Side-chain changes in a minibinder against a RidA family protein

The target is a RidA family protein with this sequence: MTHQAKFSMVDAAPTPVGPFSHAAEADGWVFLTGQMPTHPDDDNAPLPDGIAAQTRRVMDNLIIVLTGLGLTLDHVVSVRIFLTEFKRDYDAMNAVYRSYFAPKPLPARTCIGVTALARDALVEIDFVARRP

The starting binder has this sequence: DEEEWKKKYREIFRKAVKVQIEYYRSGDSDPELKARLRQVLQELYRLAAQSPDPEDRKKRIEAVRGLLKDVLNQ

Modelled complex:
Amino acid sequence: MTHQAKFSMVDAAPTPVGPFSHAAEADGWVFLTGQMPTHPDDDNAPLPDGIAAQTRRVMDNLIIVLTGLGLTLDHVVSVRIFLTEFKRDYDAMNAVYRSYFAPKPLPARTCIGVTALARDALVEIDFVARRP
Amino acid sequence: DEEEWKKKYREIFRKAVKVQIEYYRSGDSDPELKARLRQVLQELYRLAAQSPDPEDRKKRIEAVRGLLKDVLNQ
Repeated sequence: MTHQAKFSMVDAAPTPVGPFSHAAEADGWVFLTGQMPTHPDDDNAPLPDGIAAQTRRVMDNLIIVLTGLGLTLDHVVSVRIFLTEFKRDYDAMNAVYRSYFAPKPLPARTCIGVTALARDALVEIDFVARRP
Repeated sequence: DEEEWKKKYREIFRKAVKVQIEYYRSGDSDPELKARLRQVLQELYRLAAQSPDPEDRKKRIEAVRGLLKDVLNQ
């Protein structure tokens, strides 16, 4: 029995900003690439203004990838969040993030400040999901 | 033609994602959004079954079945 990873692209998801697949899957574990707040239909569109709009876009982009793989937020087990302005943006980012999961249980999470993200984004998020 | 089918599938897929996001933000509790989500996913399933490539068709059907199963189990 082989444990080869399967790499997937989802048509409706944003064009990758670098050299990666939208997702990788092995043994029922699905690793979604980190999503930027880029427009899923227009690579040249400016990013939304501010952390609240950018967090919504990133979450929506991750949901596009999940949906293309037949998964929902209920399958998400682990989340990483990267902020370039951690102290300024943490609370507003959390308000948007929580609104996608409440009142359901929250996944495990790491949230850290970083020096910079691609496209001068304020936020990047990735998911690990589990197929049922 | 395959290009026309693909454009239609993407259109309905985007609609499904929109309704799914609205449903998530309702706390998975709005019966009108649940019914609308089920309806748009059933339409997407019918389109997935029309994919001209057998491997592509199988992948799309499997994905939409997963989504329908989750909606019906809530």

All structures and outcomes described here are computed predictions, and none has been tested experimentally.

For the Arg14Tyr+Val17Leu+Gln20Glu mutant, we would expect much weaker binding than for the starting binder, our initial template. In the binder's first helix, Tyr14 trades arginine's salt bridge with target Asp41 for contact with target Ala12, including a backbone hydrogen bond. Leu17 additionally reaches target Ile63, which binder Tyr24 no longer touches, and Glu20 preserves the hydrogen bond to target Thr67. The setback cannot be assigned to any single change.

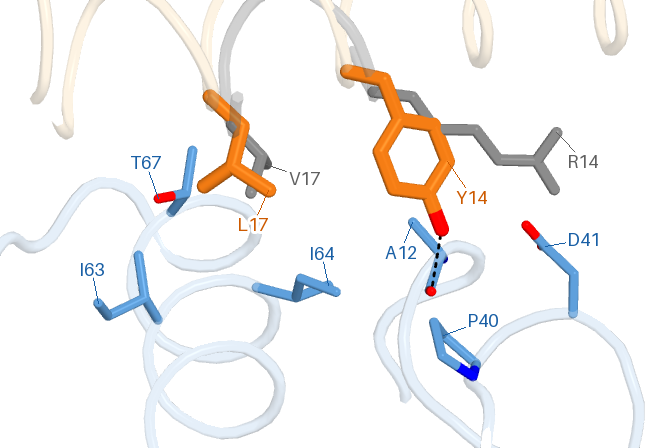
Arg14Tyr and Val17Leu near target Ala12, Asp41, Ile63, Ile64 and Thr67, with old side chains gray, new ones orange and target residues blue. Throughout, dashed lines are the polar contacts of just the one model drawn; the text counts only contacts that most of the models share.

The Asp70His mutant is predicted to bind more strongly than the template. Asp70, in the binder's third helix, only grazes target Thr72 and His75. Histidine rests against both and against target Asp74, hydrogen bonding to Thr72 and Asp74. A ring that can donate hydrogen bonds probably suits this acidic neighbor better than another carboxylate does. This mutant becomes the template.

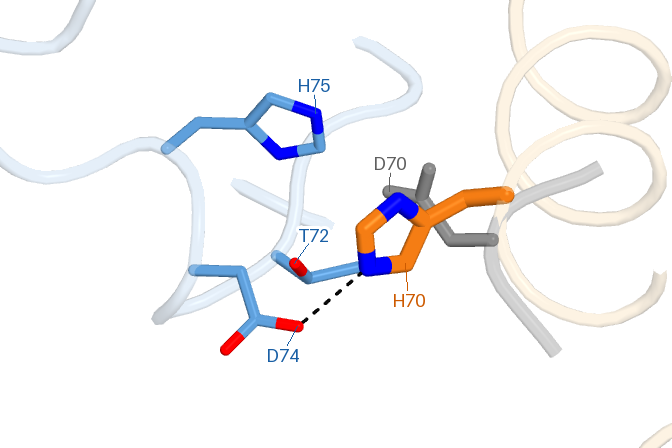
Asp70His beside target Thr72, Asp74 and His75.

The computed affinity of Phe13Ile, set against the template, comes out about even. Phe13, in the binder's first helix, covers target Ala12, Ile64, Thr67 and Gly68, whereas isoleucine reaches only Ala12. New contacts may compensate, as binder Arg10, Arg14 and Val17 meet target Ala12, Ile64 and Ile63, respectively. The template keeps phenylalanine.

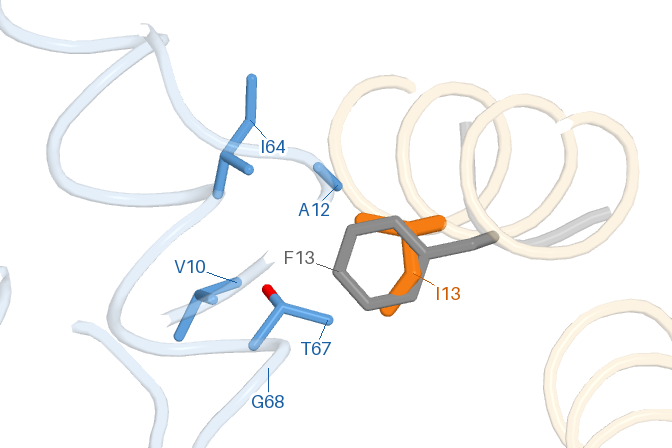
Phe13Ile with target Ala12, Ile64, Thr67 and Gly68.

For Leu67Phe, we would expect binding to be far weaker than the template's. Leu67, in the binder's third helix, nestles against target Thr67, Gly70 and Leu71. Phenylalanine keeps Thr67 but exchanges the others for target Thr72, suggesting that its rigid ring fits poorly where leucine sits. Leucine stays.

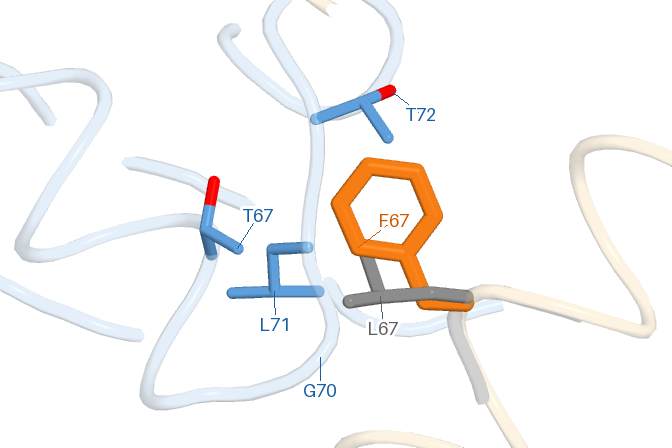
Leu67Phe with target Thr67, Gly70, Leu71 and Thr72.

The Arg60Lys mutant is modelled to bind about as strongly as the template. Either side chain forms a salt bridge from the binder's third helix to target Asp11, so the shape of the positive group seems to matter little. The change is not kept.

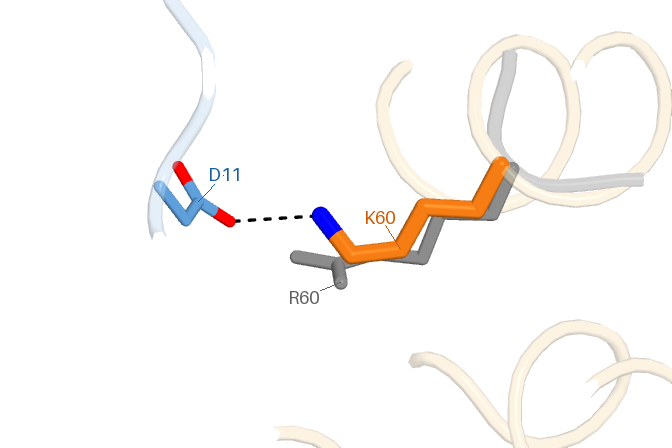
Arg60Lys beside target Asp11.

The predicted affinity of Phe13Tyr comes out behind the template's. The added hydroxyl hydrogen bonds to the backbone of target Ile64 and Gly68, and the ring still touches target Ala12, Thr67 and Gly68, but its close fit against Ile64 is lost. The new bonds may not repay the cost of stripping water from the hydroxyl, and the template stands.

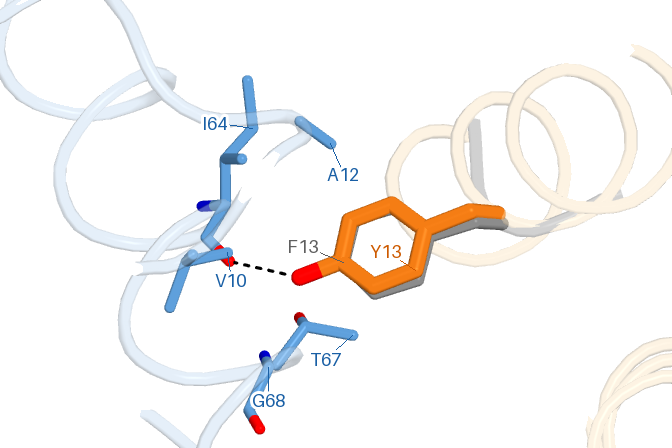
Phe13Tyr among target Ala12, Ile64, Thr67 and Gly68.

With Phe13Trp, we would expect much weaker binding than with the template. Tryptophan also retains target Ala12, Thr67 and Gly68 while losing Ile64, and binder Arg10 gains contact with Ala12. Isoleucine lost Ile64 without penalty, so the bulk of the indole is a likelier cause than that loss alone. The mutant is set aside.

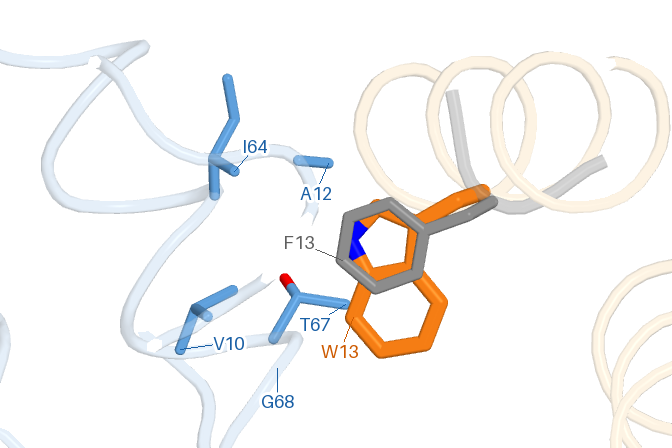
Phe13Trp with target Val10, Ala12, Ile64, Thr67 and Gly68.

The Phe13Arg mutant is predicted to bind far more weakly than the template. Of phenylalanine's target partners, arginine keeps only Thr67, and it hydrogen bonds to the backbone of target Asp11. Binder Arg10 gains a salt bridge with Asp11 and contact with target Ala12, but these apparently cannot offset placing a charge on a largely nonpolar patch. Phe13 remains.

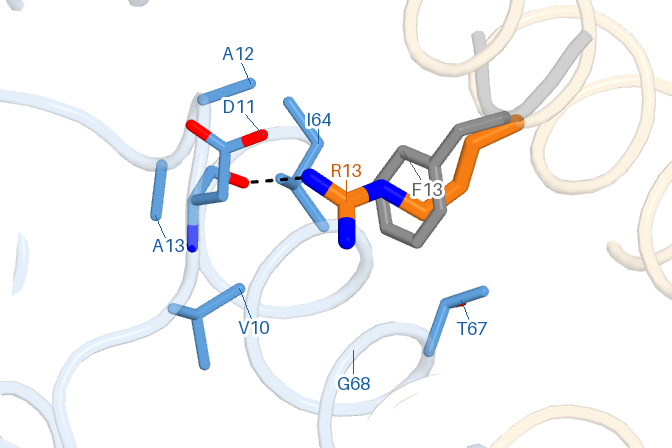
Phe13Arg near target Asp11, Ala12, Ile64 and Thr67.

The computed affinity of Asp28Tyr comes out ahead of the template's. Asp28, in the loop after the binder's first helix, forms a salt bridge with target Lys104 but lies near the like charge of target Asp74. Tyrosine lies along target Tyr100, Phe101, Ala102 and Lys104 and hydrogen bonds to the Tyr100 backbone. Less repulsion and more buried surface plausibly outweigh the lost salt bridge. This mutant becomes the template.

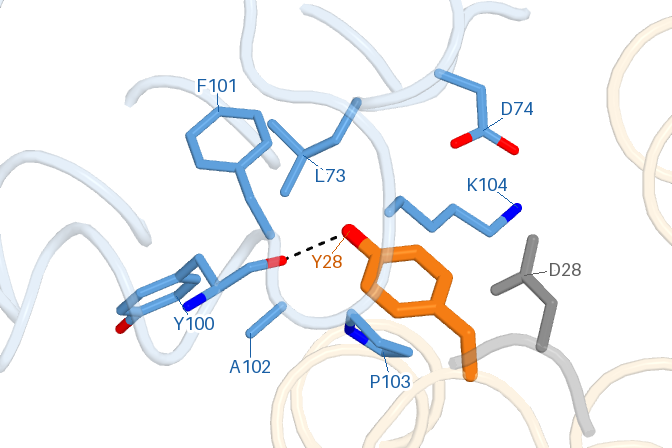
Asp28Tyr with target Asp74, Tyr100, Phe101, Ala102 and Lys104.

For Phe13Asp+Arg14Tyr+Leu67Gln, we would expect binding far weaker than the template's. The binder cannot be placed reliably on the target, so there are no new contacts to interpret. Making both of the binder's hydrophobic positions 13 and 67 polar is a plausible cause, although no change is isolated. None is kept.

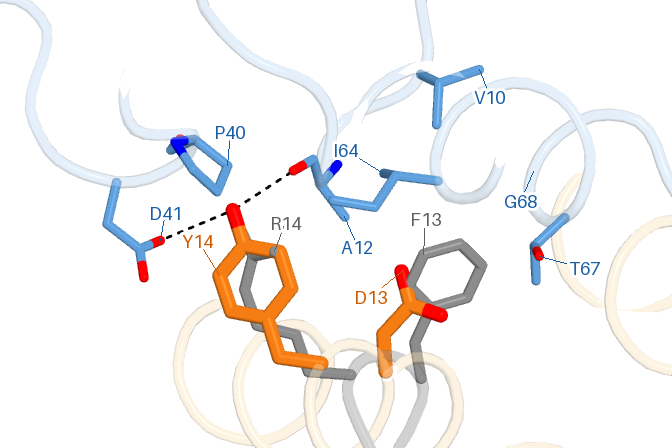
Phe13Asp and Arg14Tyr with target Ala12, Asp41, Ile64, Thr67 and Gly68.

The Phe13Leu+Gly27Phe+Gln74Ala mutant is modelled to bind more weakly than the template. Leu13 touches only target Thr67, and Ala74, at the binder's end, gives up glutamine's hydrogen bonds to target Asp74 and Lys104. In the binder's loop, Phe27 settles against target Ala102 and Pro103, which glycine hardly reached. Among other shifts, binder Arg10 loses a salt bridge with target Asp41. Together the losses seem to exceed the gains, and the template is unchanged.

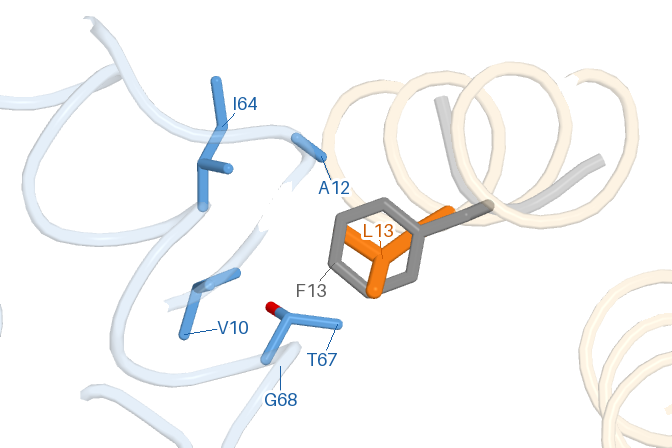
Phe13Leu near target Ala12, Ile64, Thr67 and Gly68.

Set against the template, Tyr24Phe comes out behind in predicted affinity. Tyr24, in the binder's first helix, touches target Ile63 and Leu73 and hydrogen bonds to the Leu73 backbone. Without the hydroxyl, the ring sits among target Leu73, Asp74, Tyr100, Phe101 and Lys104, while binder Tyr28 exchanges target Tyr100 for Asp74. Position 24 appears to benefit from a hydrogen bond donor, and tyrosine is retained.

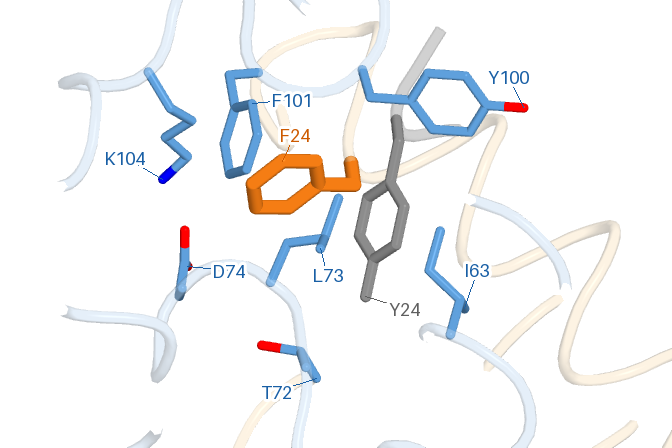
Tyr24Phe with target Ile63, Leu73, Asp74, Tyr100, Phe101 and Lys104.

For Arg10Lys+Arg14Tyr+Ile21Met, all in the binder's first helix, we would expect binding on par with the template's. Lys10 keeps the salt bridge with target Asp41 and swaps a backbone hydrogen bond to target Asp11 for contact with Ala12. Tyr14 replaces its salt bridge to Asp41 with a hydrogen bond and reaches target Ile64. Met21 keeps target Ile63 and trades target Asp60 for Leu73. Tyr14 is thus tolerable in this combination, but the changes are not adopted.

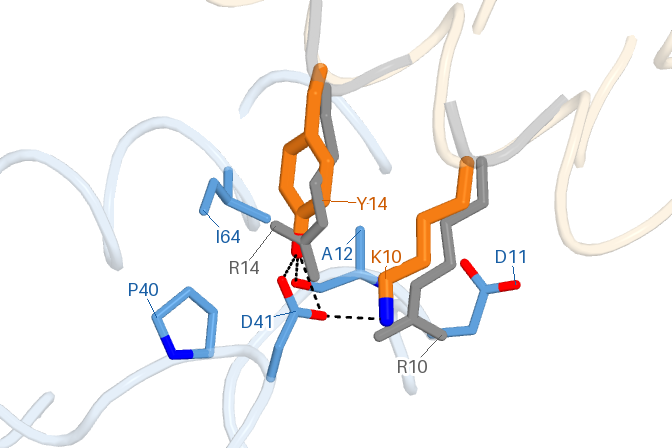
Arg10Lys and Arg14Tyr near target Asp11, Ala12, Asp41 and Ile64.

The Tyr24Arg mutant is predicted to bind about as strongly as the template. Arginine gives up target Ile63 and the bond to the Leu73 backbone, but stretches along target Leu73, Phe101 and Lys104. It also forms a salt bridge with target Asp74 and hydrogen bonds to the backbone of target Tyr100 and Phe101. These polar links, unavailable to phenylalanine, may explain why it breaks even. The template stays as it is.

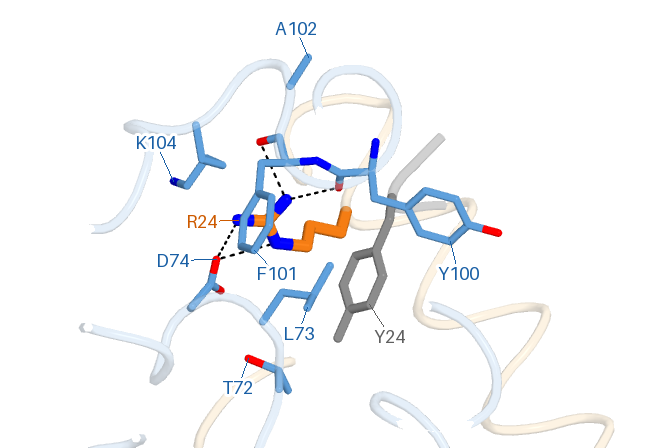
Tyr24Arg among target Leu73, Asp74, Tyr100, Phe101 and Lys104.

The computed affinity of Arg10Lys+Val17Ile+Tyr24Arg comes out ahead of the template's. Binder Lys10 and Arg24 make the contacts just described, including salt bridges with target Asp41 and Asp74, respectively. Ile17 touches target Ile64 and Thr67 as valine did, while binder Gln20 exchanges its hydrogen bond to Thr67 for contact with target Thr72. Isoleucine's extra carbon may fill the space better, but Val17Ile is not examined alone, so the gain belongs to the combination. This mutant becomes the template.

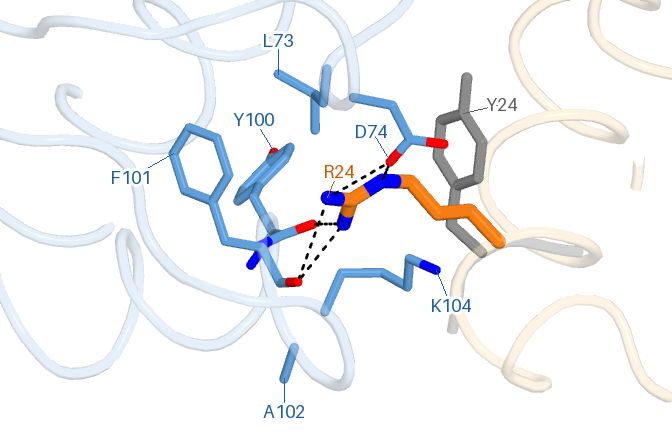
Tyr24Arg near target Leu73, Asp74, Tyr100, Phe101 and Lys104, with the old binder laid onto the new pose.

For Ser29Thr, we would expect binding on par with the template's. Neither side chain makes lasting contact with the target from this binder loop position, which probably explains the indifference. Serine stays.

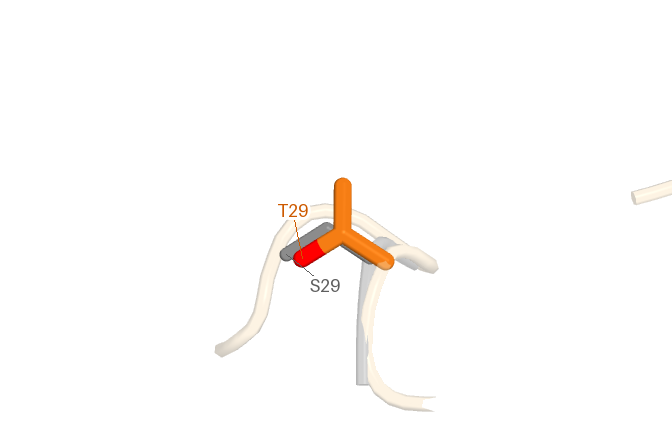
Ser29Thr, with no target residue close enough to be drawn.

The best design overall carries Arg10Lys+Val17Ile+Tyr24Arg+Asp28Tyr+Asp70His and is predicted to bind far more strongly than the starting binder, through a confidently modelled interface. Its sequence is: DEEEWKKKYKEIFRKAIKVQIEYRRSGYSDPELKARLRQVLQELYRLAAQSPDPEDRKKRIEAVRGLLKHVLNQ

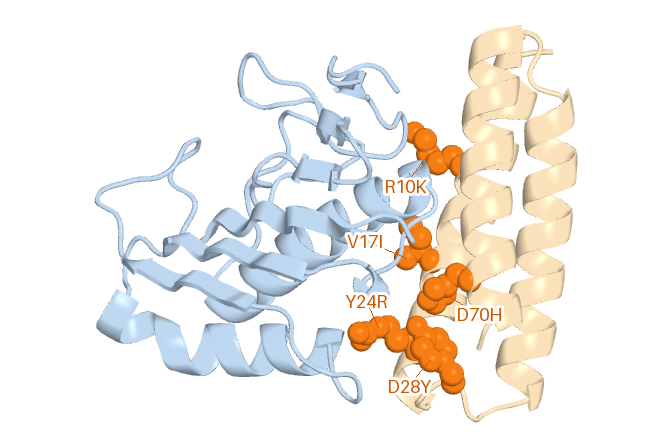
The final complex, with the target pale blue, the binder pale orange and side chains that differ from the start as orange spheres.

The predictions favor a binder that covers the target's surface around Ile63, Ile64, Thr67 and Gly68 with nonpolar side chains of moderate size, here Phe13, Ile17, Ile21 and Leu67. Isoleucine also serves at binder position 13, but tyrosine and especially tryptophan or arginine are disfavored there, as is phenylalanine at position 67.

Around this core, they favor partners for the target's acidic residues. Positive side chains at binder positions 10 and 14 meet target Asp41, and either arginine or lysine at 60 meets target Asp11. Near target Asp74, the binder fares better with Tyr28 and His70 than with aspartates. Binder position 24 is best served by a side chain that offers both contact surface and hydrogen bonds, arginine or tyrosine, rather than by phenylalanine.